# A nanobody against a lambda O-type protein from Methylobacter

The surface covered by this nanobody is a patchwork of helix, strand and loop, with nonpolar and aromatic side chains lying among acidic and basic ones. It belongs to a Methylobacter protein containing the N-terminal domain of bacteriophage lambda replication protein O. All structures here are computed, and each verdict rests on a prediction of the interface, not on a measured affinity.

Target sequence: MAKLKFKVSGGVIVQPLSMIDSLAYKHLSAKSVKLMSLMQRHWREDKAIDYGITQTTRSMKCSRSTASALFTELMELGFIALVDEADFYANKARSWRLTFRPFLNQEPTHEWKSWAPKN

Starting nanobody: EVQLVESGGGLVQPGGSLRLSCVGSGRGADFAAMGWYRQAPGQEPEFLARIFRSGNEYYADSVKGRFTISRDLAKSTVYLQMDYLKPEDTAVYYCNAIDRDDFRRAWGQGTQVTVSS

Modelled complex:
Amino acid sequence: MAKLKFKVSGGVIVQPLSMIDSLAYKHLSAKSVKLMSLMQRHWREDKAIDYGITQTTRSMKCSRSTASALFTELMELGFIALVDEADFYANKARSWRLTFRPFLNQEPTHEWKSWAPKN
Amino acid sequence: EVQLVESGGGLVQPGGSLRLSCVGSGRGADFAAMGWYRQAPGQEPEFLARIFRSGNEYYADSVKGRFTISRDLAKSTVYLQMDYLKPEDTAVYYCNAIDRDDFRRAWGQGTQVTVSS
Repeated sequence: MAKLKFKVSGGVIVQPLSMIDSLAYKHLSAKSVKLMSLMQRHWREDKAIDYGITQTTRSMKCSRSTASALFTELMELGFIALVDEADFYANKARSWRLTFRPFLNQEPTHEWKSWAPKN
Repeated sequence: EVQLVESGGGLVQPGGSLRLSCVGSGRGADFAAMGWYRQAPGQEPEFLARIFRSGNEYYADSVKGRFTISRDLAKSTVYLQMDYLKPEDTAVYYCNAIDRDDFRRAWGQGTQVTVSS
């Protein structure tokens, strides 16, 4: 089966359709979806994403408070998770993994599957 | 700056219950989330539960249905109710909080839980 029906340069981002159809994804704000796309362009299997609040304020032209809320939304709904170990000692910006993509020989955790809205 | 202090650990028989508490103090107790991890000797740390400011709760599969996370925002306190304890639950239990402003983690010193007959 062909992977793509058209040729692209520069690569693609890949999103599972089951994720797009999920309650968690449908609950995301539009700005959170945009931030997630900007983070996905930096995805690598062997490296955490070091996209932070300052970078987000620039790329999305928003306040630091807004950027913080967007990362929190993505984390709460289960699409990103903090990488605990390597970046703490380097005193770098916080680093993230995508929960729907592989990372450092780990399968996706798919935390967004267990999210449900609270009334 | 922020200090997290766990309490409520101890020795309990299999099938018993314990309730852990974690009190946050110091500057800026404004967290995106608080949660619990554990580590047995020679093992990797294991995520157990997390509660967000919204009240949404998440549990690891290994403890779902037996452990319940809750909080008291006014006291900057998070709790872990642990029921139907098993010997494999023996570990040091750590409280964790995620700062809203930079997503750095704060950790407590840990409290020992031992499940043994």

Residues are numbered sequentially along each chain, not by an antibody scheme. Each round mutates the template, the highest-ranked nanobody at that point, and is judged against it.

## Round 1: S54→Y + F103→Q

S54 in CDR2 hydrogen-bonds to target E76. F103 in CDR3 lies against target I53, S68, F71, T72, M75, R94 and W96, and its backbone hydrogen-bonds to R94.

The pair brings a large predicted loss, and the nanobody can no longer be placed reliably. A polar amide probably suits the largely nonpolar site poorly, and tyrosine may be too bulky to replace serine, but the two effects cannot be separated.

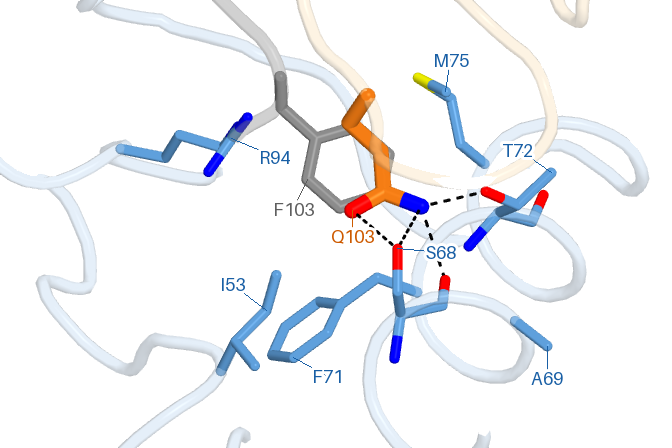
F103→Q near target I53, F71 and M75, with the old side chain gray, the new one orange and target residues blue. In every panel, a dashed line is a polar contact in that particular model; the text counts only contacts that most of the models share.

## Round 2: F52→D

The ring of F52, in CDR2, rests against target M75 and E76.

Predicted binding is far weaker, with no trustworthy model of the complex. Aspartate likely fails in two ways, removing nonpolar cover from the methionine and bringing negative charge close to the glutamate.

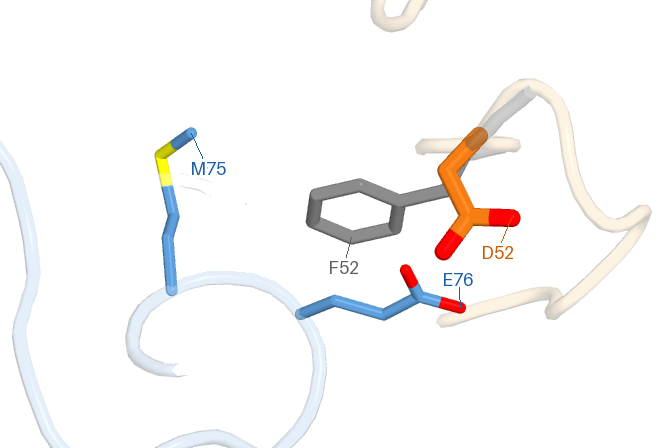
F52→D laid onto the template's pose, beside target M75 and E76.

## Round 3: D102→W

D102 in CDR3 only grazes target R94.

Predicted binding is essentially unchanged, and the starting design remains the template. Tryptophan makes the same marginal contact, while nanobody Y37 now meets target E85. The large ring apparently finds little surface to bury.

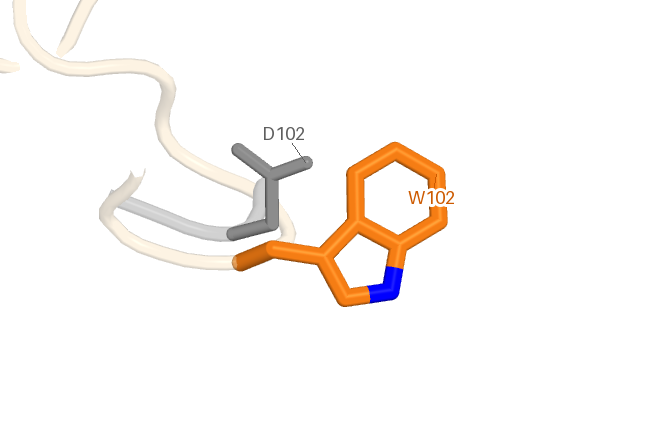
D102→W, with no target residue near enough to be drawn.

## Round 4: E57→Y + I98→M

E57 in CDR2 brushes target K118, while I98 in CDR3 sits against target M75 and L82.

Together the mutations are expected to reduce affinity, and the binding geometry becomes uncertain. Flexible methionine may fill the nonpolar contact less well than isoleucine, or the charge of E57 may be missed. Neither mutation is tested alone.

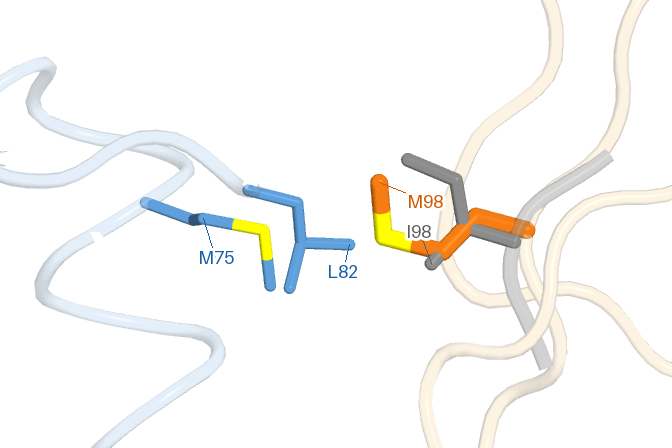
I98→M beside target M75 and L82.

## Round 5: F103→L

F103 spans the target site formed by I53, F71, M75, W96 and their neighbors. Leucine is also hydrophobic, but smaller.

The result is a predicted gain, and this variant becomes the template. L103 contacts target I53, F71 and W96, giving up the ring's wider reach. A compact side chain may settle more comfortably here, so fit seems to matter more than breadth of contact.

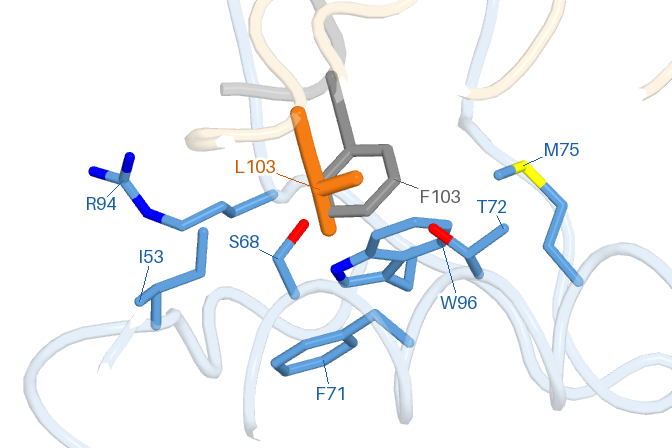
F103→L among target I53, F71, M75, R94 and W96.

## Round 6: A32→V

A32 in CDR1 just reaches target T72.

Predicted binding stays about level, and the mutation is set aside. Valine makes fuller contact with T72, and nanobody D102 forms a salt bridge with target R64. These contacts may be too peripheral to add much.

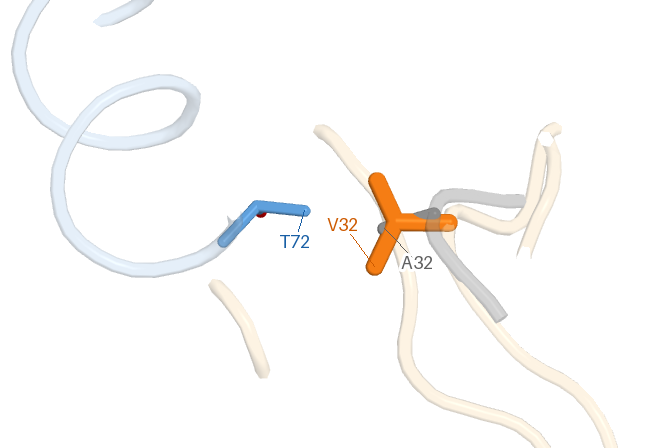
A32→V beside target T72.

## Round 7: Y58→R

Y58 in CDR2 hydrogen-bonds to the backbone of target E76.

Predicted binding is improved, and R58 joins L103 in the template. Arginine preserves the backbone hydrogen bond and adds a salt bridge to target E111. Its long, positively charged side chain can donate several hydrogen bonds, which probably suits this acidic part of the surface.

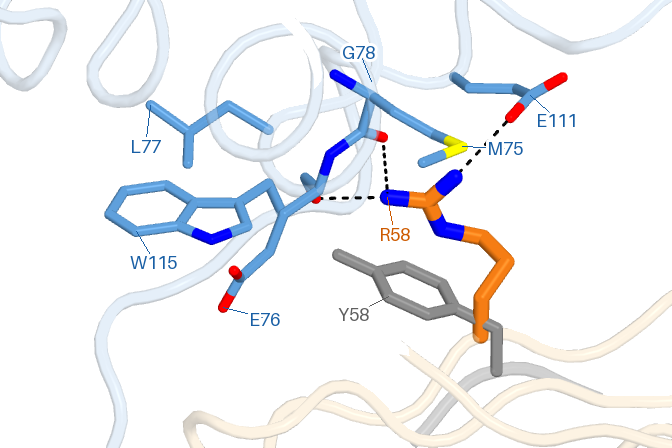
Y58→R near target E76, E111 and W115.

## Round 8: D101→Y

D101 in CDR3 has only glancing contact with target I53 and S68.

There is no appreciable predicted change, so the template stands. Tyrosine skims the same residues and target R64, apparently without settling against any of them.

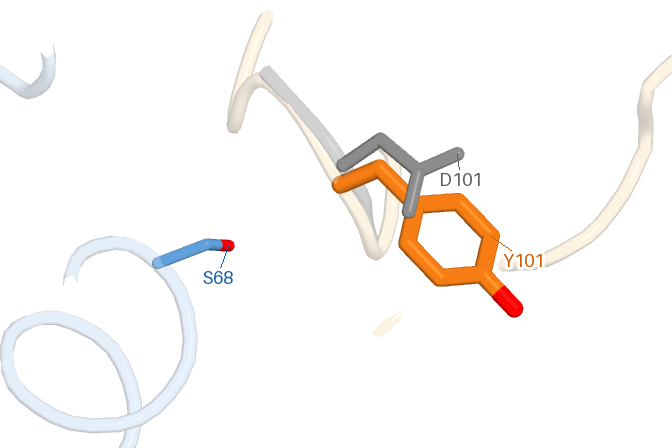
D101→Y beside target S68.

## Round 9: L103→I

In the current template, L103 nestles against target I53, F71, R94 and W96. Isoleucine has the same atoms but branches nearer the backbone.

Predicted binding is sharply reduced. I103 retains F71, R94 and W96, adds target S68 and a backbone hydrogen bond to R94, and loses I53. The earlier branch may keep it from seating properly, though the contacts alone do not explain so large a drop.

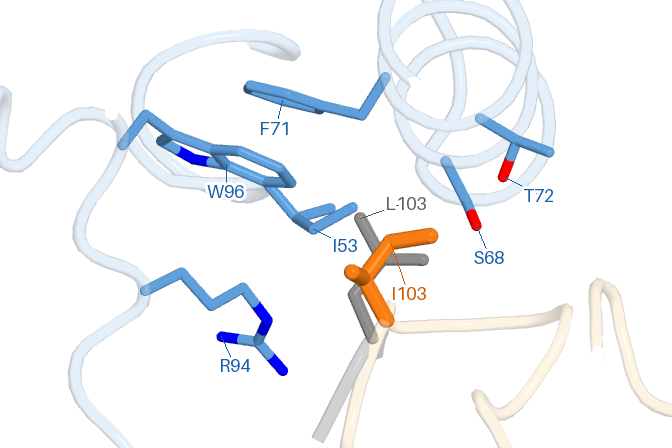
L103→I among target I53, S68, F71, R94 and W96.

## Round 10: D99→L

D99 in CDR3 makes no consistent contact with the target.

The exchange leaves predicted binding much as it was and is not retained. Leucine finds no partner either, suggesting that this side chain lies outside the interface.

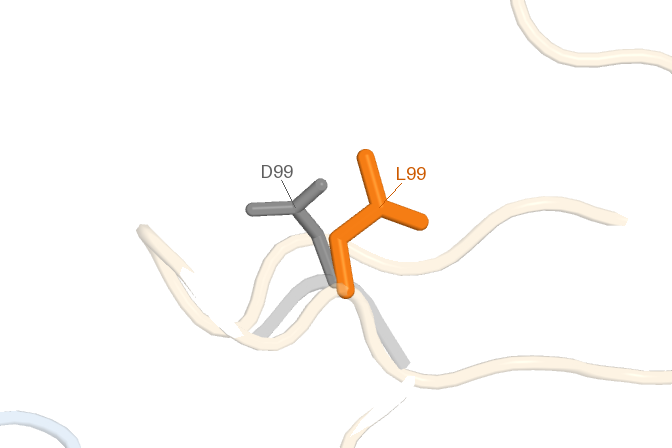
D99→L, with no target residue close enough to appear.

## Round 11: N56→Y + D101→W

N56 in CDR2 lies against target E76 and hydrogen-bonds to it. D101 sits at the fringe of target I53 and S68.

Predicted binding is stronger, and both mutations enter the template. Y56 gives up the hydrogen bond but contacts target W115 as well as E76, while W101 rests on target S65. Added aromatic surface is a plausible cause, although the contribution of each ring is unresolved.

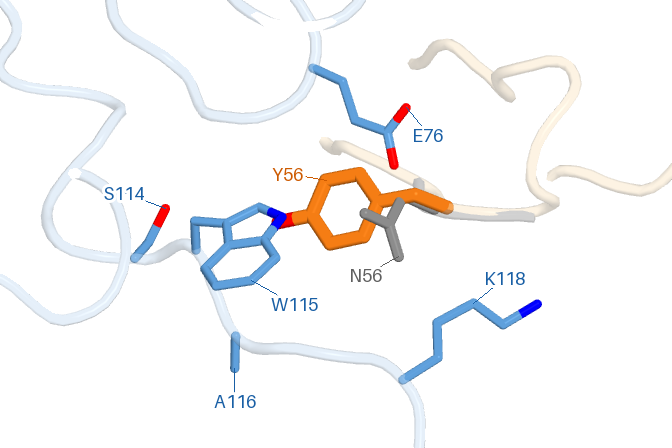
N56→Y near target E76, W115 and K118.

## Round 12: L103→I

The isomer swap is now made with Y56 and W101 present. L103 still contacts target I53, F71, R94 and W96.

A predicted loss follows, milder than in round 9. I103 touches target M75, R94 and W96 but not I53 or F71, and the backbone hydrogen bond from nanobody G55 to target K118 disappears. Isoleucine misses I53 in both backgrounds, supporting the inference that this site discriminates by shape.

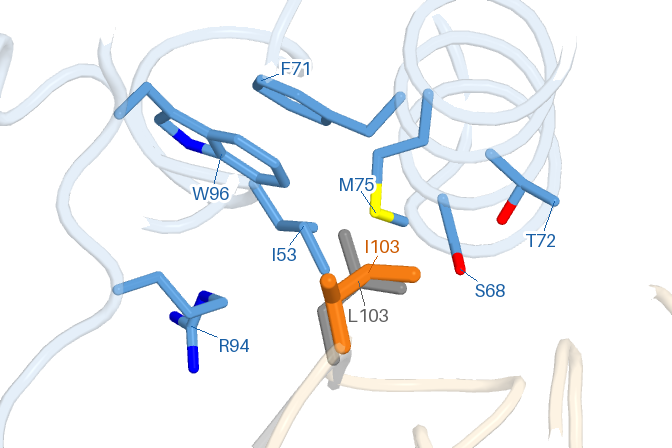
L103→I among target I53, F71, M75, R94 and W96.

## Round 13: A32→Q + R105→Y

A32 lies at the edge of target T72. R105 in CDR3 runs along target L82 and D84, forming a salt bridge with the aspartate.

Predicted binding is weaker. Q32 contacts T72 and hydrogen-bonds to target S68, and Y105 lies against target D84 and E85. The salt bridge and L82 contact are gone, as is the contact between nanobody W101 and target S65. Losing the charge pair is a reasonable explanation, but glutamine may also contribute.

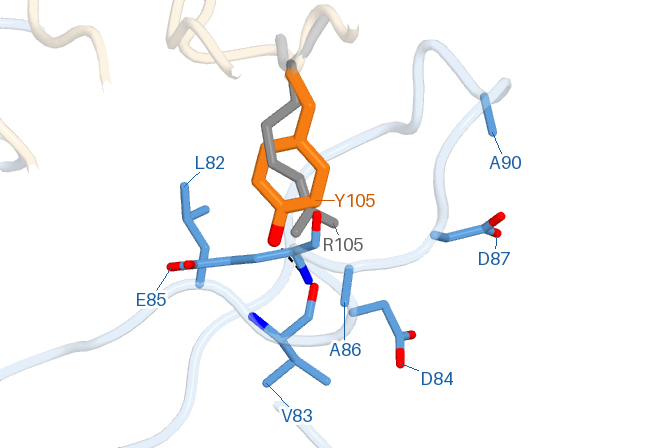
R105→Y near target L82, D84 and E85.

## Round 14: F52→Y

F52 covers target M75 and E76, and tyrosine adds a hydroxyl to its ring.

The predicted effect is neutral, so phenylalanine stays. Y52 keeps both contacts and hydrogen-bonds to the backbone of M75. That bond may only repay the cost of taking the hydroxyl out of water. Set beside round 2, this suggests that the ring is the useful feature.

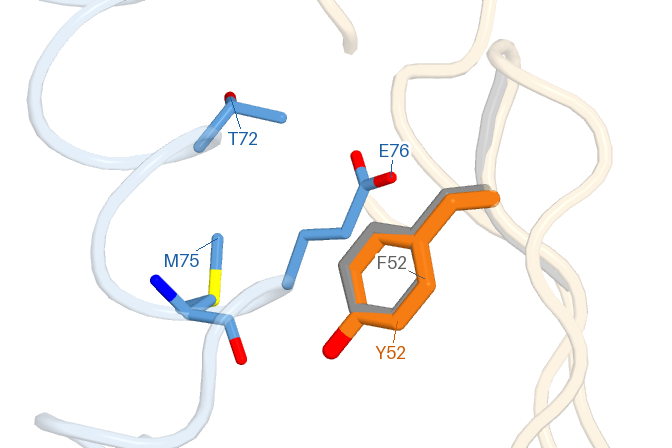
F52→Y beside target T72, M75 and E76.

## Round 15: R100→N + W101→H

In CDR3, R100 hydrogen-bonds through its backbone to target S68, and W101 leans on target S65.

Predicted binding hardly moves, and the template is kept. N100 makes the same backbone bond, which needs no particular side chain. H101 only brushes target I53 and S68, while nanobody Y37 gains contact and a hydrogen bond with target D84. With round 8, this hints that position 101 is permissive, although compensation is possible.

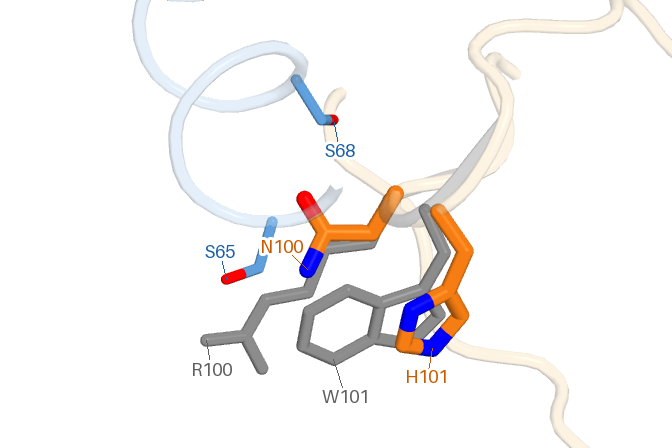
R100→N + W101→H near target S65 and S68.

## Round 16: R105→E

R105 contacts target L82 and pairs with target D84. Glutamate reverses its charge.

The predicted loss is large, and no dependable binding arrangement emerges. An attraction to D84 has presumably become a repulsion, with target E85 and D87 adding negative charge nearby. This agrees with the proposed role of the salt bridge in round 13.

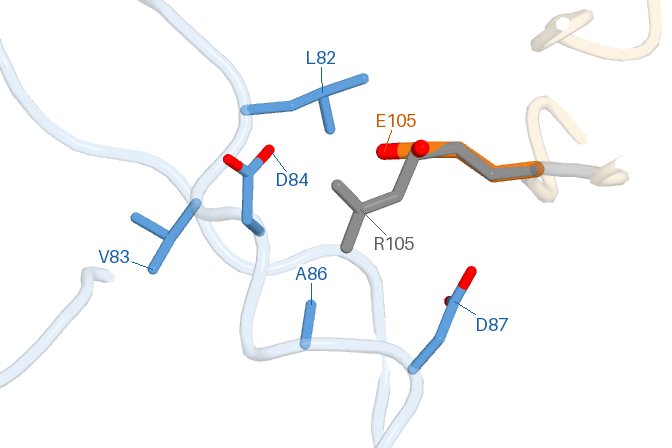
R105→E laid onto the template's pose, near target L82, D84 and D87.

## Round 17: Y56→F

Y56 lies against target E76 and W115, and phenylalanine removes only its hydroxyl.

Predicted binding is effectively unchanged, and tyrosine is retained. F56 makes the same contacts, so the hydroxyl appears dispensable.

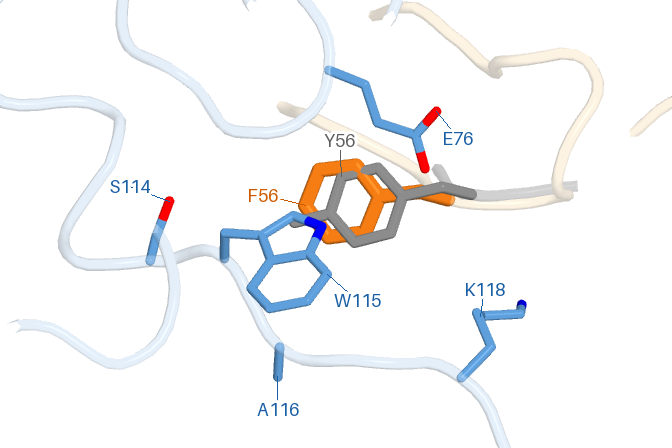
Y56→F near target E76, W115 and K118.

## The final design and what the target favors

The best design is the template from round 11, carrying N56→Y + Y58→R + D101→W + F103→L. It shows a large predicted gain over the start, and its interface is modelled with confidence.

Final nanobody: EVQLVESGGGLVQPGGSLRLSCVGSGRGADFAAMGWYRQAPGQEPEFLARIFRSGYERYADSVKGRFTISRDLAKSTVYLQMDYLKPEDTAVYYCNAIDRWDLRRAWGQGTQVTVSS

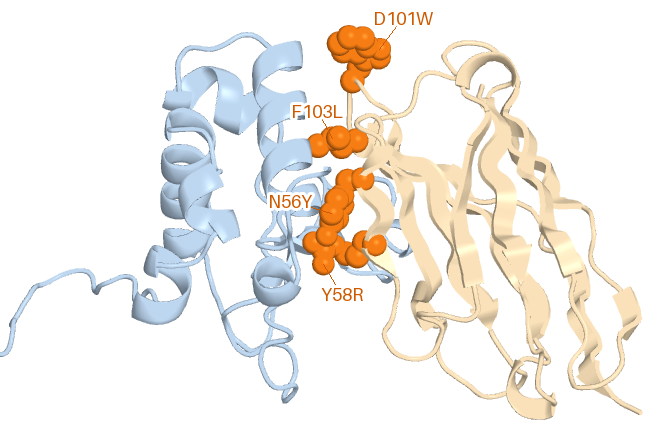
The final complex, with the target pale blue, the nanobody pale orange and side chains that differ from the start as orange spheres.

In CDR3, the predictions favor leucine at 103, set against target I53, F71, R94 and W96, over either phenylalanine or isoleucine. They favor arginine at 105 opposite target D84. I98, against target M75 and L82, is prudent to keep, although it is changed only as part of a pair.

In CDR2, they favor an aromatic ring at 52 over target M75 and E76, and arginine at 58. In the final model, R58 hydrogen-bonds to target S114 and the backbones of E76 and E111, so its value may extend beyond the salt bridge seen in round 7. Either tyrosine or phenylalanine serves at 56 beside target W115, and S54 keeps its hydrogen bond to target E76.

Nanobody positions 99 to 102 tolerate the substitutions tried, as does 32 with valine, but extra bulk there brings no predicted benefit on its own. The clearest things to avoid, by these predictions, are isoleucine at 103 and acidic side chains at 52 or 105, where the target already presents negative charge.